# Mutating a minibinder against a Vibrio tail fiber protein

The target was a tail fiber domain-containing protein from Vibrio.

Target sequence: MNNFIVSIVSICAIYSGAAQANIGGICCPFSDSSMKNSISSLTYSEASQVLKLDSKKYTWKEDGSKDIGFIAQDVEKLFPELVHEREGKKTVDYDKLIAPILTIIKQQQAQIDILEDRINKNKH

Starting binder: NRSSSSRSKALLFLLLMNIRATQRLQEILERFEKDREGSDDPEERRDNERIRRLIEKRMDQIYSVFQAILAAIS

The two are predicted to dock like this:
Amino acid sequence: MNNFIVSIVSICAIYSGAAQANIGGICCPFSDSSMKNSISSLTYSEASQVLKLDSKKYTWKEDGSKDIGFIAQDVEKLFPELVHEREGKKTVDYDKLIAPILTIIKQQQAQIDILEDRINKNKH
Amino acid sequence: NRSSSSRSKALLFLLLMNIRATQRLQEILERFEKDREGSDDPEERRDNERIRRLIEKRMDQIYSVFQAILAAIS
């Protein structure tokens, strides 16, 4: 894990000075502020509920293929807004996990900065 | 329907940020252990143990985010 992950990060660090590649050329969903009410920041307390999700492995009944992911009923208990029902079965909007995960990663970076500063100050 | 390619790129970016956090903690832990090698002071050893546990807690949190990203990608 570490060597493979370090290699991927090194490639992206080289690329970080260039403009991010355009994520897509296909039309994006609407997200204009004029279409929204009660806009507020997602708190770390709210976002960190993602850390309570238990990643599952399973086999699809339809074709026997193996997969990993979340069980919709588990997601619904923590993030009901991400779960929809279609034809009696539950679906998970995995795209919406990007927002809480970003909030968590930002807090991780801040916590690492604080930890590093604490260690440097206690050095001698 | 929005392309799964756009979702994949956003999640890949989050994965790379999470990997960078892992690298930072590993570097911090390595420096911490080198700087504190051979301490005999009981109070210093107790404080070092608290800091080590905090580093380990942050690593566990990062691993949990990594698992969530992998689940969302697959």

All structures and outcomes here were computed, not measured.

1. With p.Leu25Trp, the binder was predicted to grip the target worse than its parent, the starting design. In binder helix 1, Leu25 had only grazed target Ile112 and Leu115. The mutant could not be placed reliably, so crowding by the bulky indole remained a guess.

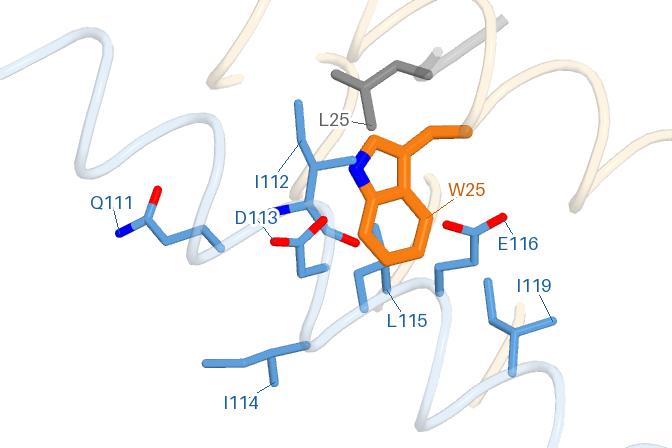
p.Leu25Trp overlaid on the parent's pose, with the old side chain gray, the new one orange, and target residues, including Ile112 and Leu115, blue. The close-ups each come from a single predicted structure, whose polar contacts are dashed; a bond that most other predictions lack is treated as absent in the text.

2. In the model, p.Arg7Lys + p.Arg36Asn left the binder about as sticky as the parent, which was kept. In helix 1, Lys7 preserved the salt bridge to target Asp95, while Asn36 lost a hydrogen bond to the backbone of target Ile119. That bond appeared dispensable.

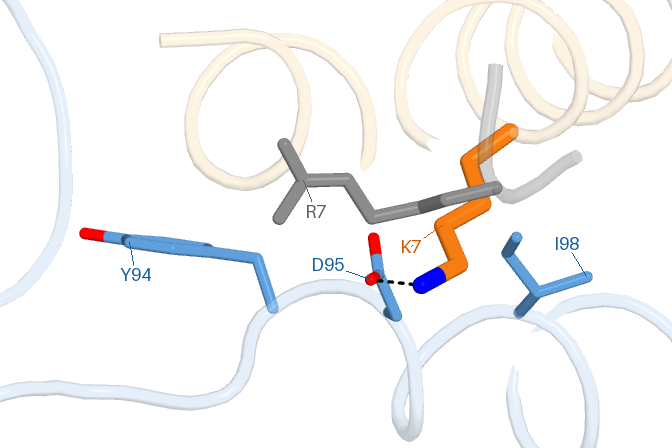
p.Arg7Lys beside target Tyr94, Asp95 and Ile98.

3. Mutant p.Leu54Trp + p.Ala71Pro showed a loss in computed affinity and was dropped. In binder helix 2, Leu54 had rested on target Leu115, and Ala71 on target Gly69 and Phe70. No trustworthy pose emerged. Proline may have distorted the helix, or tryptophan may have been too large.

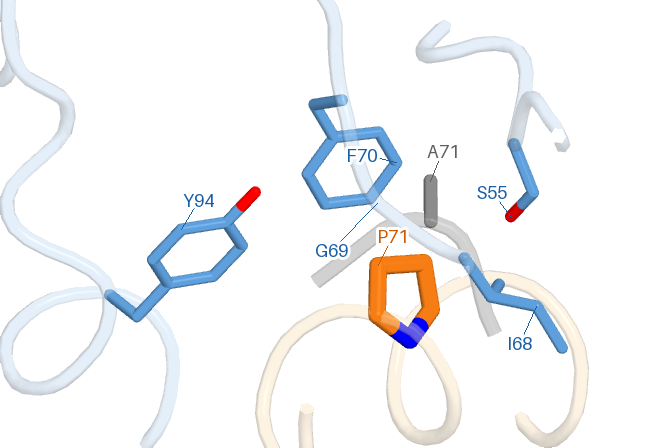
p.Ala71Pro beside target Ile68, Gly69 and Phe70.

4. Compared with the parent, p.Leu14Tyr + p.Ala71Glu was predicted to reduce affinity and was discarded. Leu14, in helix 1, had nestled among target Ile98, Ile101, Leu102 and Ile105. Both mutations put polar groups at nonpolar packing sites, a plausible cost, although the mutant's placement was uncertain.

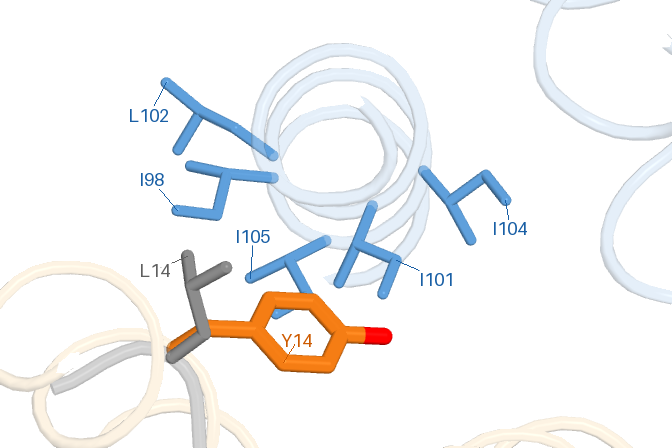
p.Leu14Tyr overlaid on the parent's pose, near target Ile98, Ile101, Leu102 and Ile105.

5. With p.Ala21Asn + p.Val65Ile, the modelled binder gripped better and became the parent. Ala21, in helix 1, had scarcely reached target Gln109 and Ile112; asparagine packed against both and hydrogen-bonded to the backbone of target Ile105. In helix 2, the longer Ile65 added target Ile104 to valine's contact with Ile105. Either mutation could have supplied the gain.

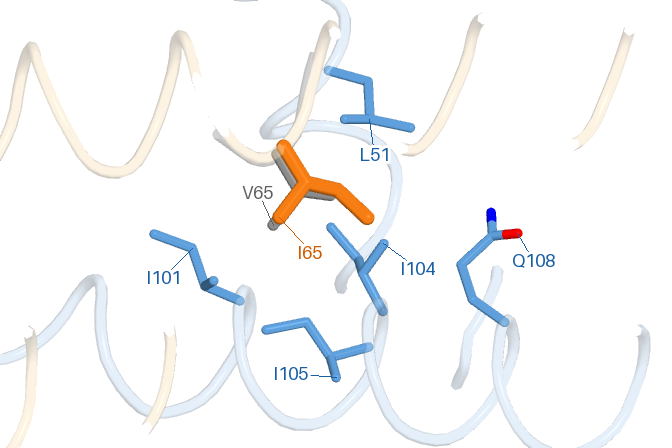
p.Val65Ile beside target Ile101, Ile104 and Ile105.

6. The mutation p.Met17Gln made the binder less sticky in the prediction and was not kept. From helix 1, Met17 had lain against target Leu102 and Ile105, whereas glutamine only brushed Ile105. Despite new contacts elsewhere, an amide seemed a poor substitute on this greasy surface.

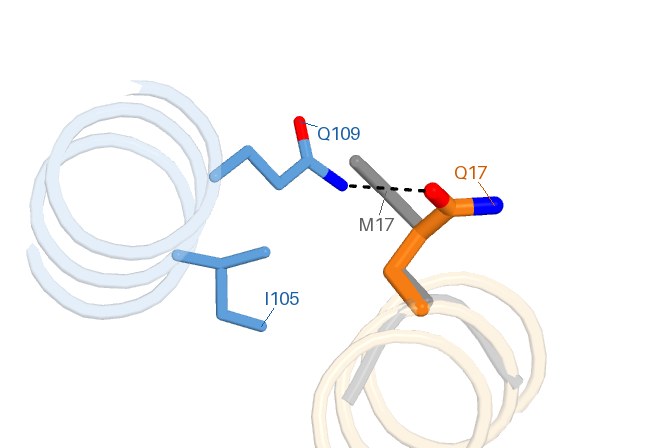
p.Met17Gln near target Ile105 and Gln109, with the parent overlaid on the mutant's pose.

7. Mutant p.Gln61Ile gained predicted affinity and became the parent. Gln61, in helix 2, had hydrogen-bonded to target Gln108. Isoleucine gave up that bond but still packed there, and also reached target Leu51. Nonpolar burial probably outweighed the lost bond, though new contacts elsewhere, including binder Leu15 against target Cys12, may have contributed.

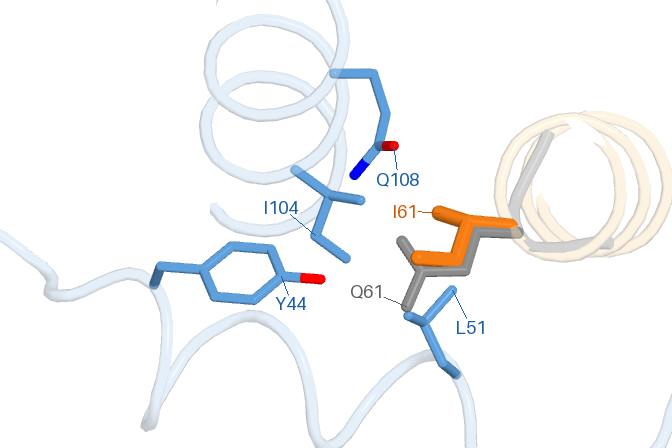
p.Gln61Ile near target Leu51 and Gln108, with the parent overlaid on the mutant's pose.

8. The combination p.Ile28Met + p.Asp35Tyr + p.Phe66Leu was predicted to reduce affinity, so the parent stayed. In helix 1, Met28 extended its packing from target Glu116 to Ile112, Leu115 and Ile119, but Tyr35 largely lost aspartate's contact with target Lys123. In helix 2, Leu66 lost phenylalanine's hold on target Ile8. Binder Asn21 also lost its hydrogen bond. Together, these losses may have outweighed methionine's reach.

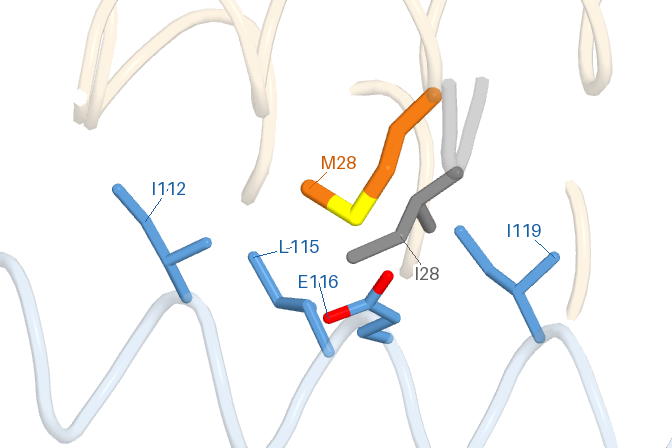
p.Ile28Met beside target Ile112, Leu115, Glu116 and Ile119.

9. With p.Arg50Asp + p.Gln67Glu + p.Ala68Ile, the binder was expected to grip better, and all three helix 2 mutations were carried forward. Asp50 replaced a like-charge pairing with a salt bridge to target Arg118. Ile68 packed against target Val50, Leu51, Phe70 and Ile101, filling space alanine had hardly reached. Glu67 hydrogen-bonded to target Ser55, as glutamine had, but sat near the target's negative Asp54. Charge matching and pocket filling were both plausible causes, and neither was isolated.

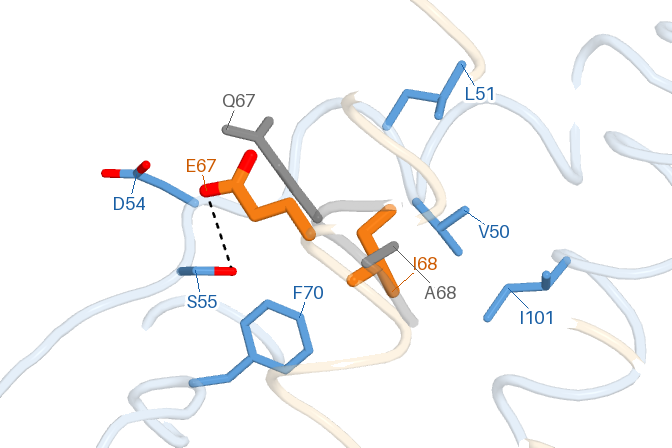
p.Gln67Glu + p.Ala68Ile beside target Val50, Leu51, Asp54, Ser55, Phe70 and Ile101.

10. In the model, p.Arg58Gln made the binder neither more nor less sticky, and the parent stayed. At this helix 2 position, glutamine reproduced arginine's hydrogen bonding to target Gln108 and packing against Gln111, suggesting that the charge was unnecessary.

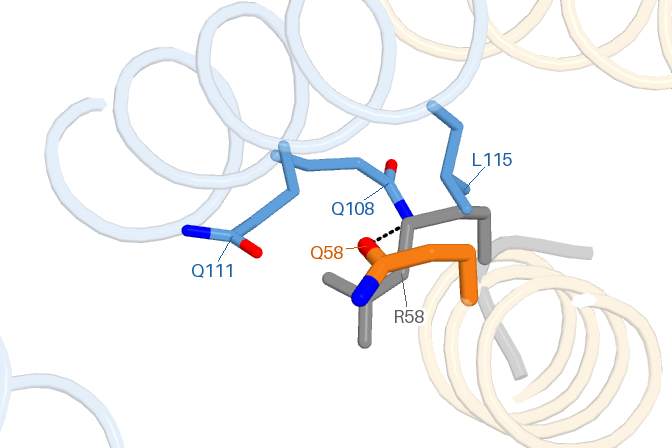
p.Arg58Gln beside target Gln108, Gln111 and Leu115.

11. Mutant p.Pro42Lys showed essentially no change in computed affinity and was not adopted. Neither residue at this helix 2 position made lasting contact with the target, which probably explained the indifference.

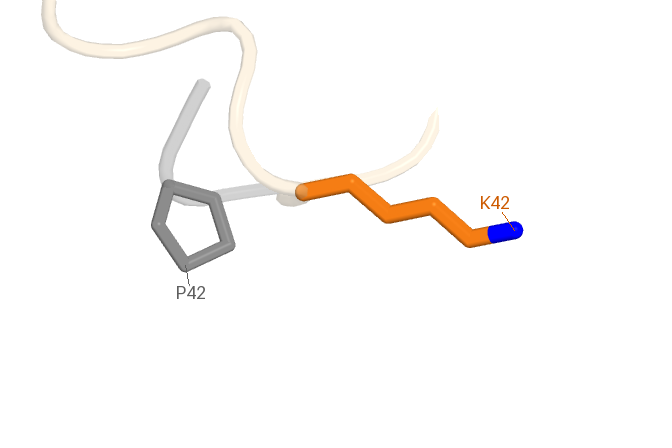
p.Pro42Lys with the parent overlaid on the mutant's pose and no target residue near enough to draw.

12. Relative to the parent, p.Arg7Tyr + p.Thr22Leu + p.Ile65Phe was predicted to reduce affinity and was dropped. Tyr7 packed more widely but forfeited the salt bridge to target Asp95, while position 22 in helix 1 stayed peripheral. Phe65 additionally reached target Val50, Leu51 and Ile101, yet binder Glu67 let go of target Ser55. Broader packing apparently failed to repay the lost polar contacts, though no single mutation could be blamed.

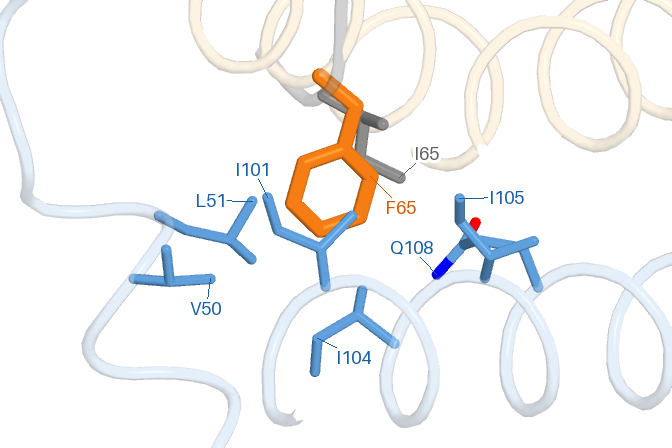
p.Ile65Phe beside target Val50, Leu51, Ile101, Ile104 and Ile105.

13. With p.Leu54Gln, the modelled binder gripped about the same, and leucine was retained. Glutamine still leaned on target Leu115, perhaps through its methylene groups. This helix 2 site thus accepted an amide more readily than binder position 17 had.

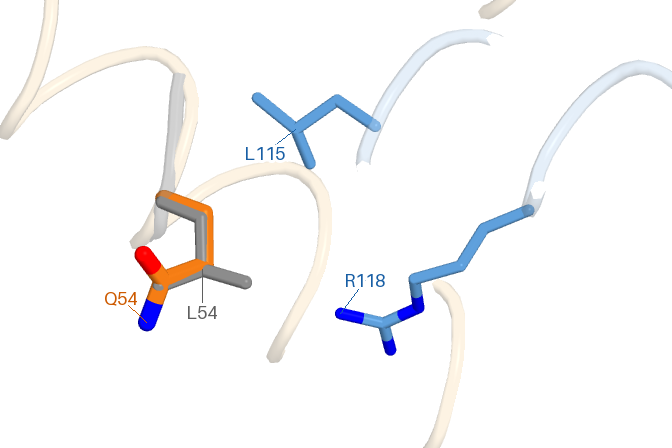
p.Leu54Gln beside target Leu115 and Arg118.

14. The mutation p.Ser3Val left predicted stickiness about level and was not kept. In the binder's N-terminal loop, serine had skimmed target Ile26, and valine merely skimmed target Asp95. Neither seemed to anchor the binder.

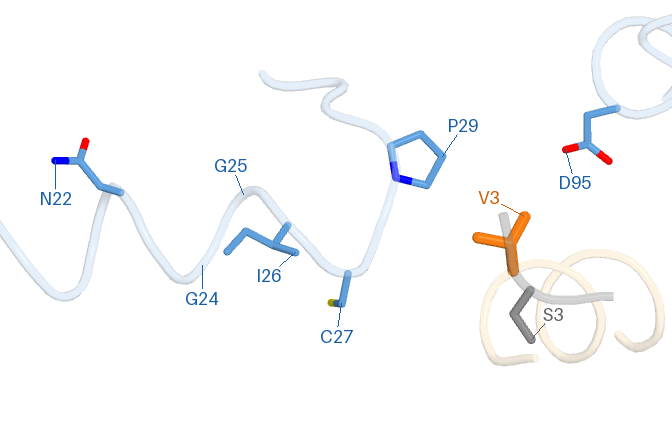
p.Ser3Val near target Asn22, Ile26 and Asp95.

15. Mutant p.Arg2Phe + p.Ser3His + p.Glu67Lys brought no real change in computed affinity, so the parent stayed. The loop residues made glancing contact at most. Lys67 removed the like-charge pairing with target Asp54, but held target Ser55 only through a backbone hydrogen bond. These effects may have cancelled, or each may have been small.

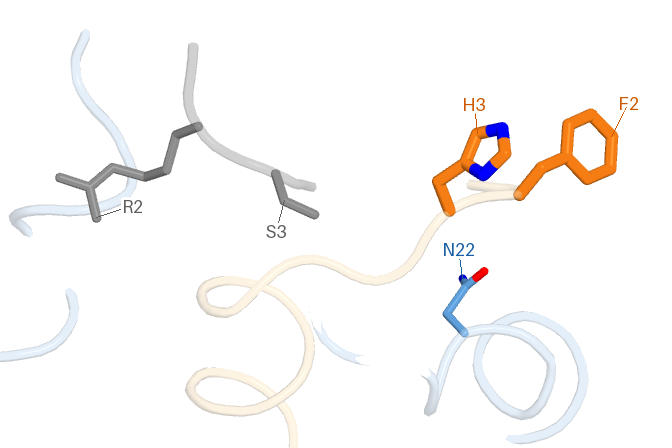
p.Arg2Phe + p.Ser3His near target Asn22, with the parent overlaid on the mutant's pose.

16. The combination p.Gln23Tyr + p.Arg31Glu + p.Ile73Val was predicted to preserve affinity and was not adopted. In helix 1, Arg31 had formed a salt bridge with target Glu116; Glu31 paired with target Lys123 instead, which may have compensated. Binder positions 23 and 73 lost only faint contacts with target Ile5 and Tyr15, respectively.

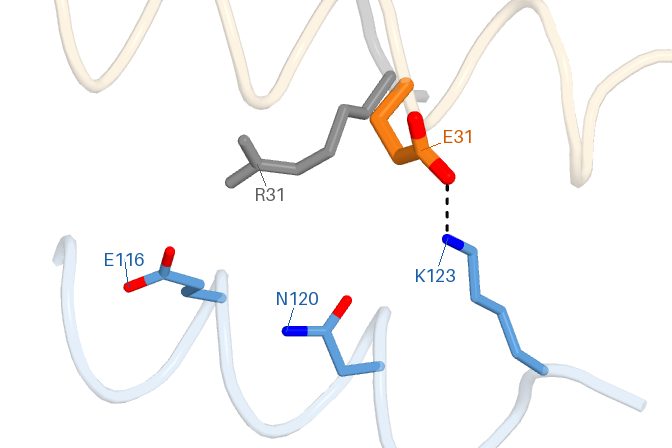
p.Arg31Glu beside target Glu116, Asn120 and Lys123.

The best design overall was mutant 9, carrying p.Ala21Asn + p.Arg50Asp + p.Gln61Ile + p.Val65Ile + p.Gln67Glu + p.Ala68Ile. It was predicted to bind far better than the starting design, with a confidently modelled interface.

Final binder: NRSSSSRSKALLFLLLMNIRNTQRLQEILERFEKDREGSDDPEERRDNEDIRRLIEKRMDIIYSIFEIILAAIS

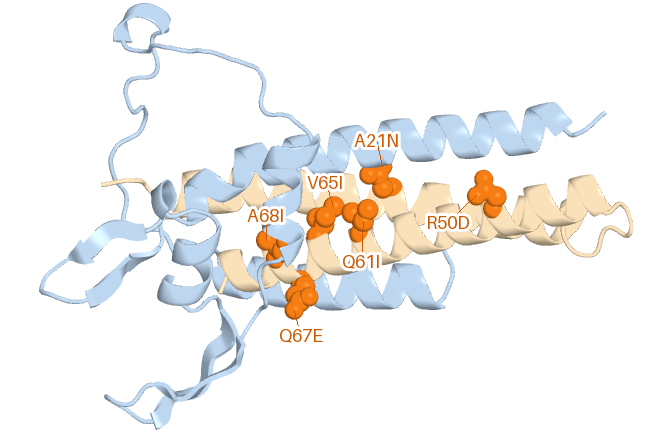
The whole final complex, with the target pale blue, the binder pale orange, and side chains that differ from the start as orange spheres.

The predictions favored an aliphatic core along the target helix from Ile98 to Ile105, supplied by binder Ala10, Leu14, Met17, Ile65 and Ile69, and extended toward target Leu51 by binder Ile61 and Ile68. Single mutations supported nonpolar side chains over glutamine at positions 17 and 61. Asn21, Asp50, Ile65, Glu67 and Ile68 entered only in combinations, so their individual worth remained uncertain.

Around that core, the favored design matched charges: binder Arg7 with target Asp95, binder Arg24 with target Asp113 and Glu116, binder Asp35 with target Lys123, and binder Asp47 and Asp50 with target Arg118. Lysine appeared acceptable at binder position 7, and the substitutions tried at 31, 42, 58, 67 and the N-terminal loop were tolerated, as was glutamine at 54.

The predictions argued against making the core more polar. Bulk alone was no remedy either: Trp25 lowered computed affinity, as did combinations containing Tyr7, Tyr14, Tyr35, Trp54 or Phe65. Both mutants that replaced binder Ala71 also fared worse, so, with the same caution about combined mutations, a small, helix-friendly residue looked safest against target Gly69 and Phe70.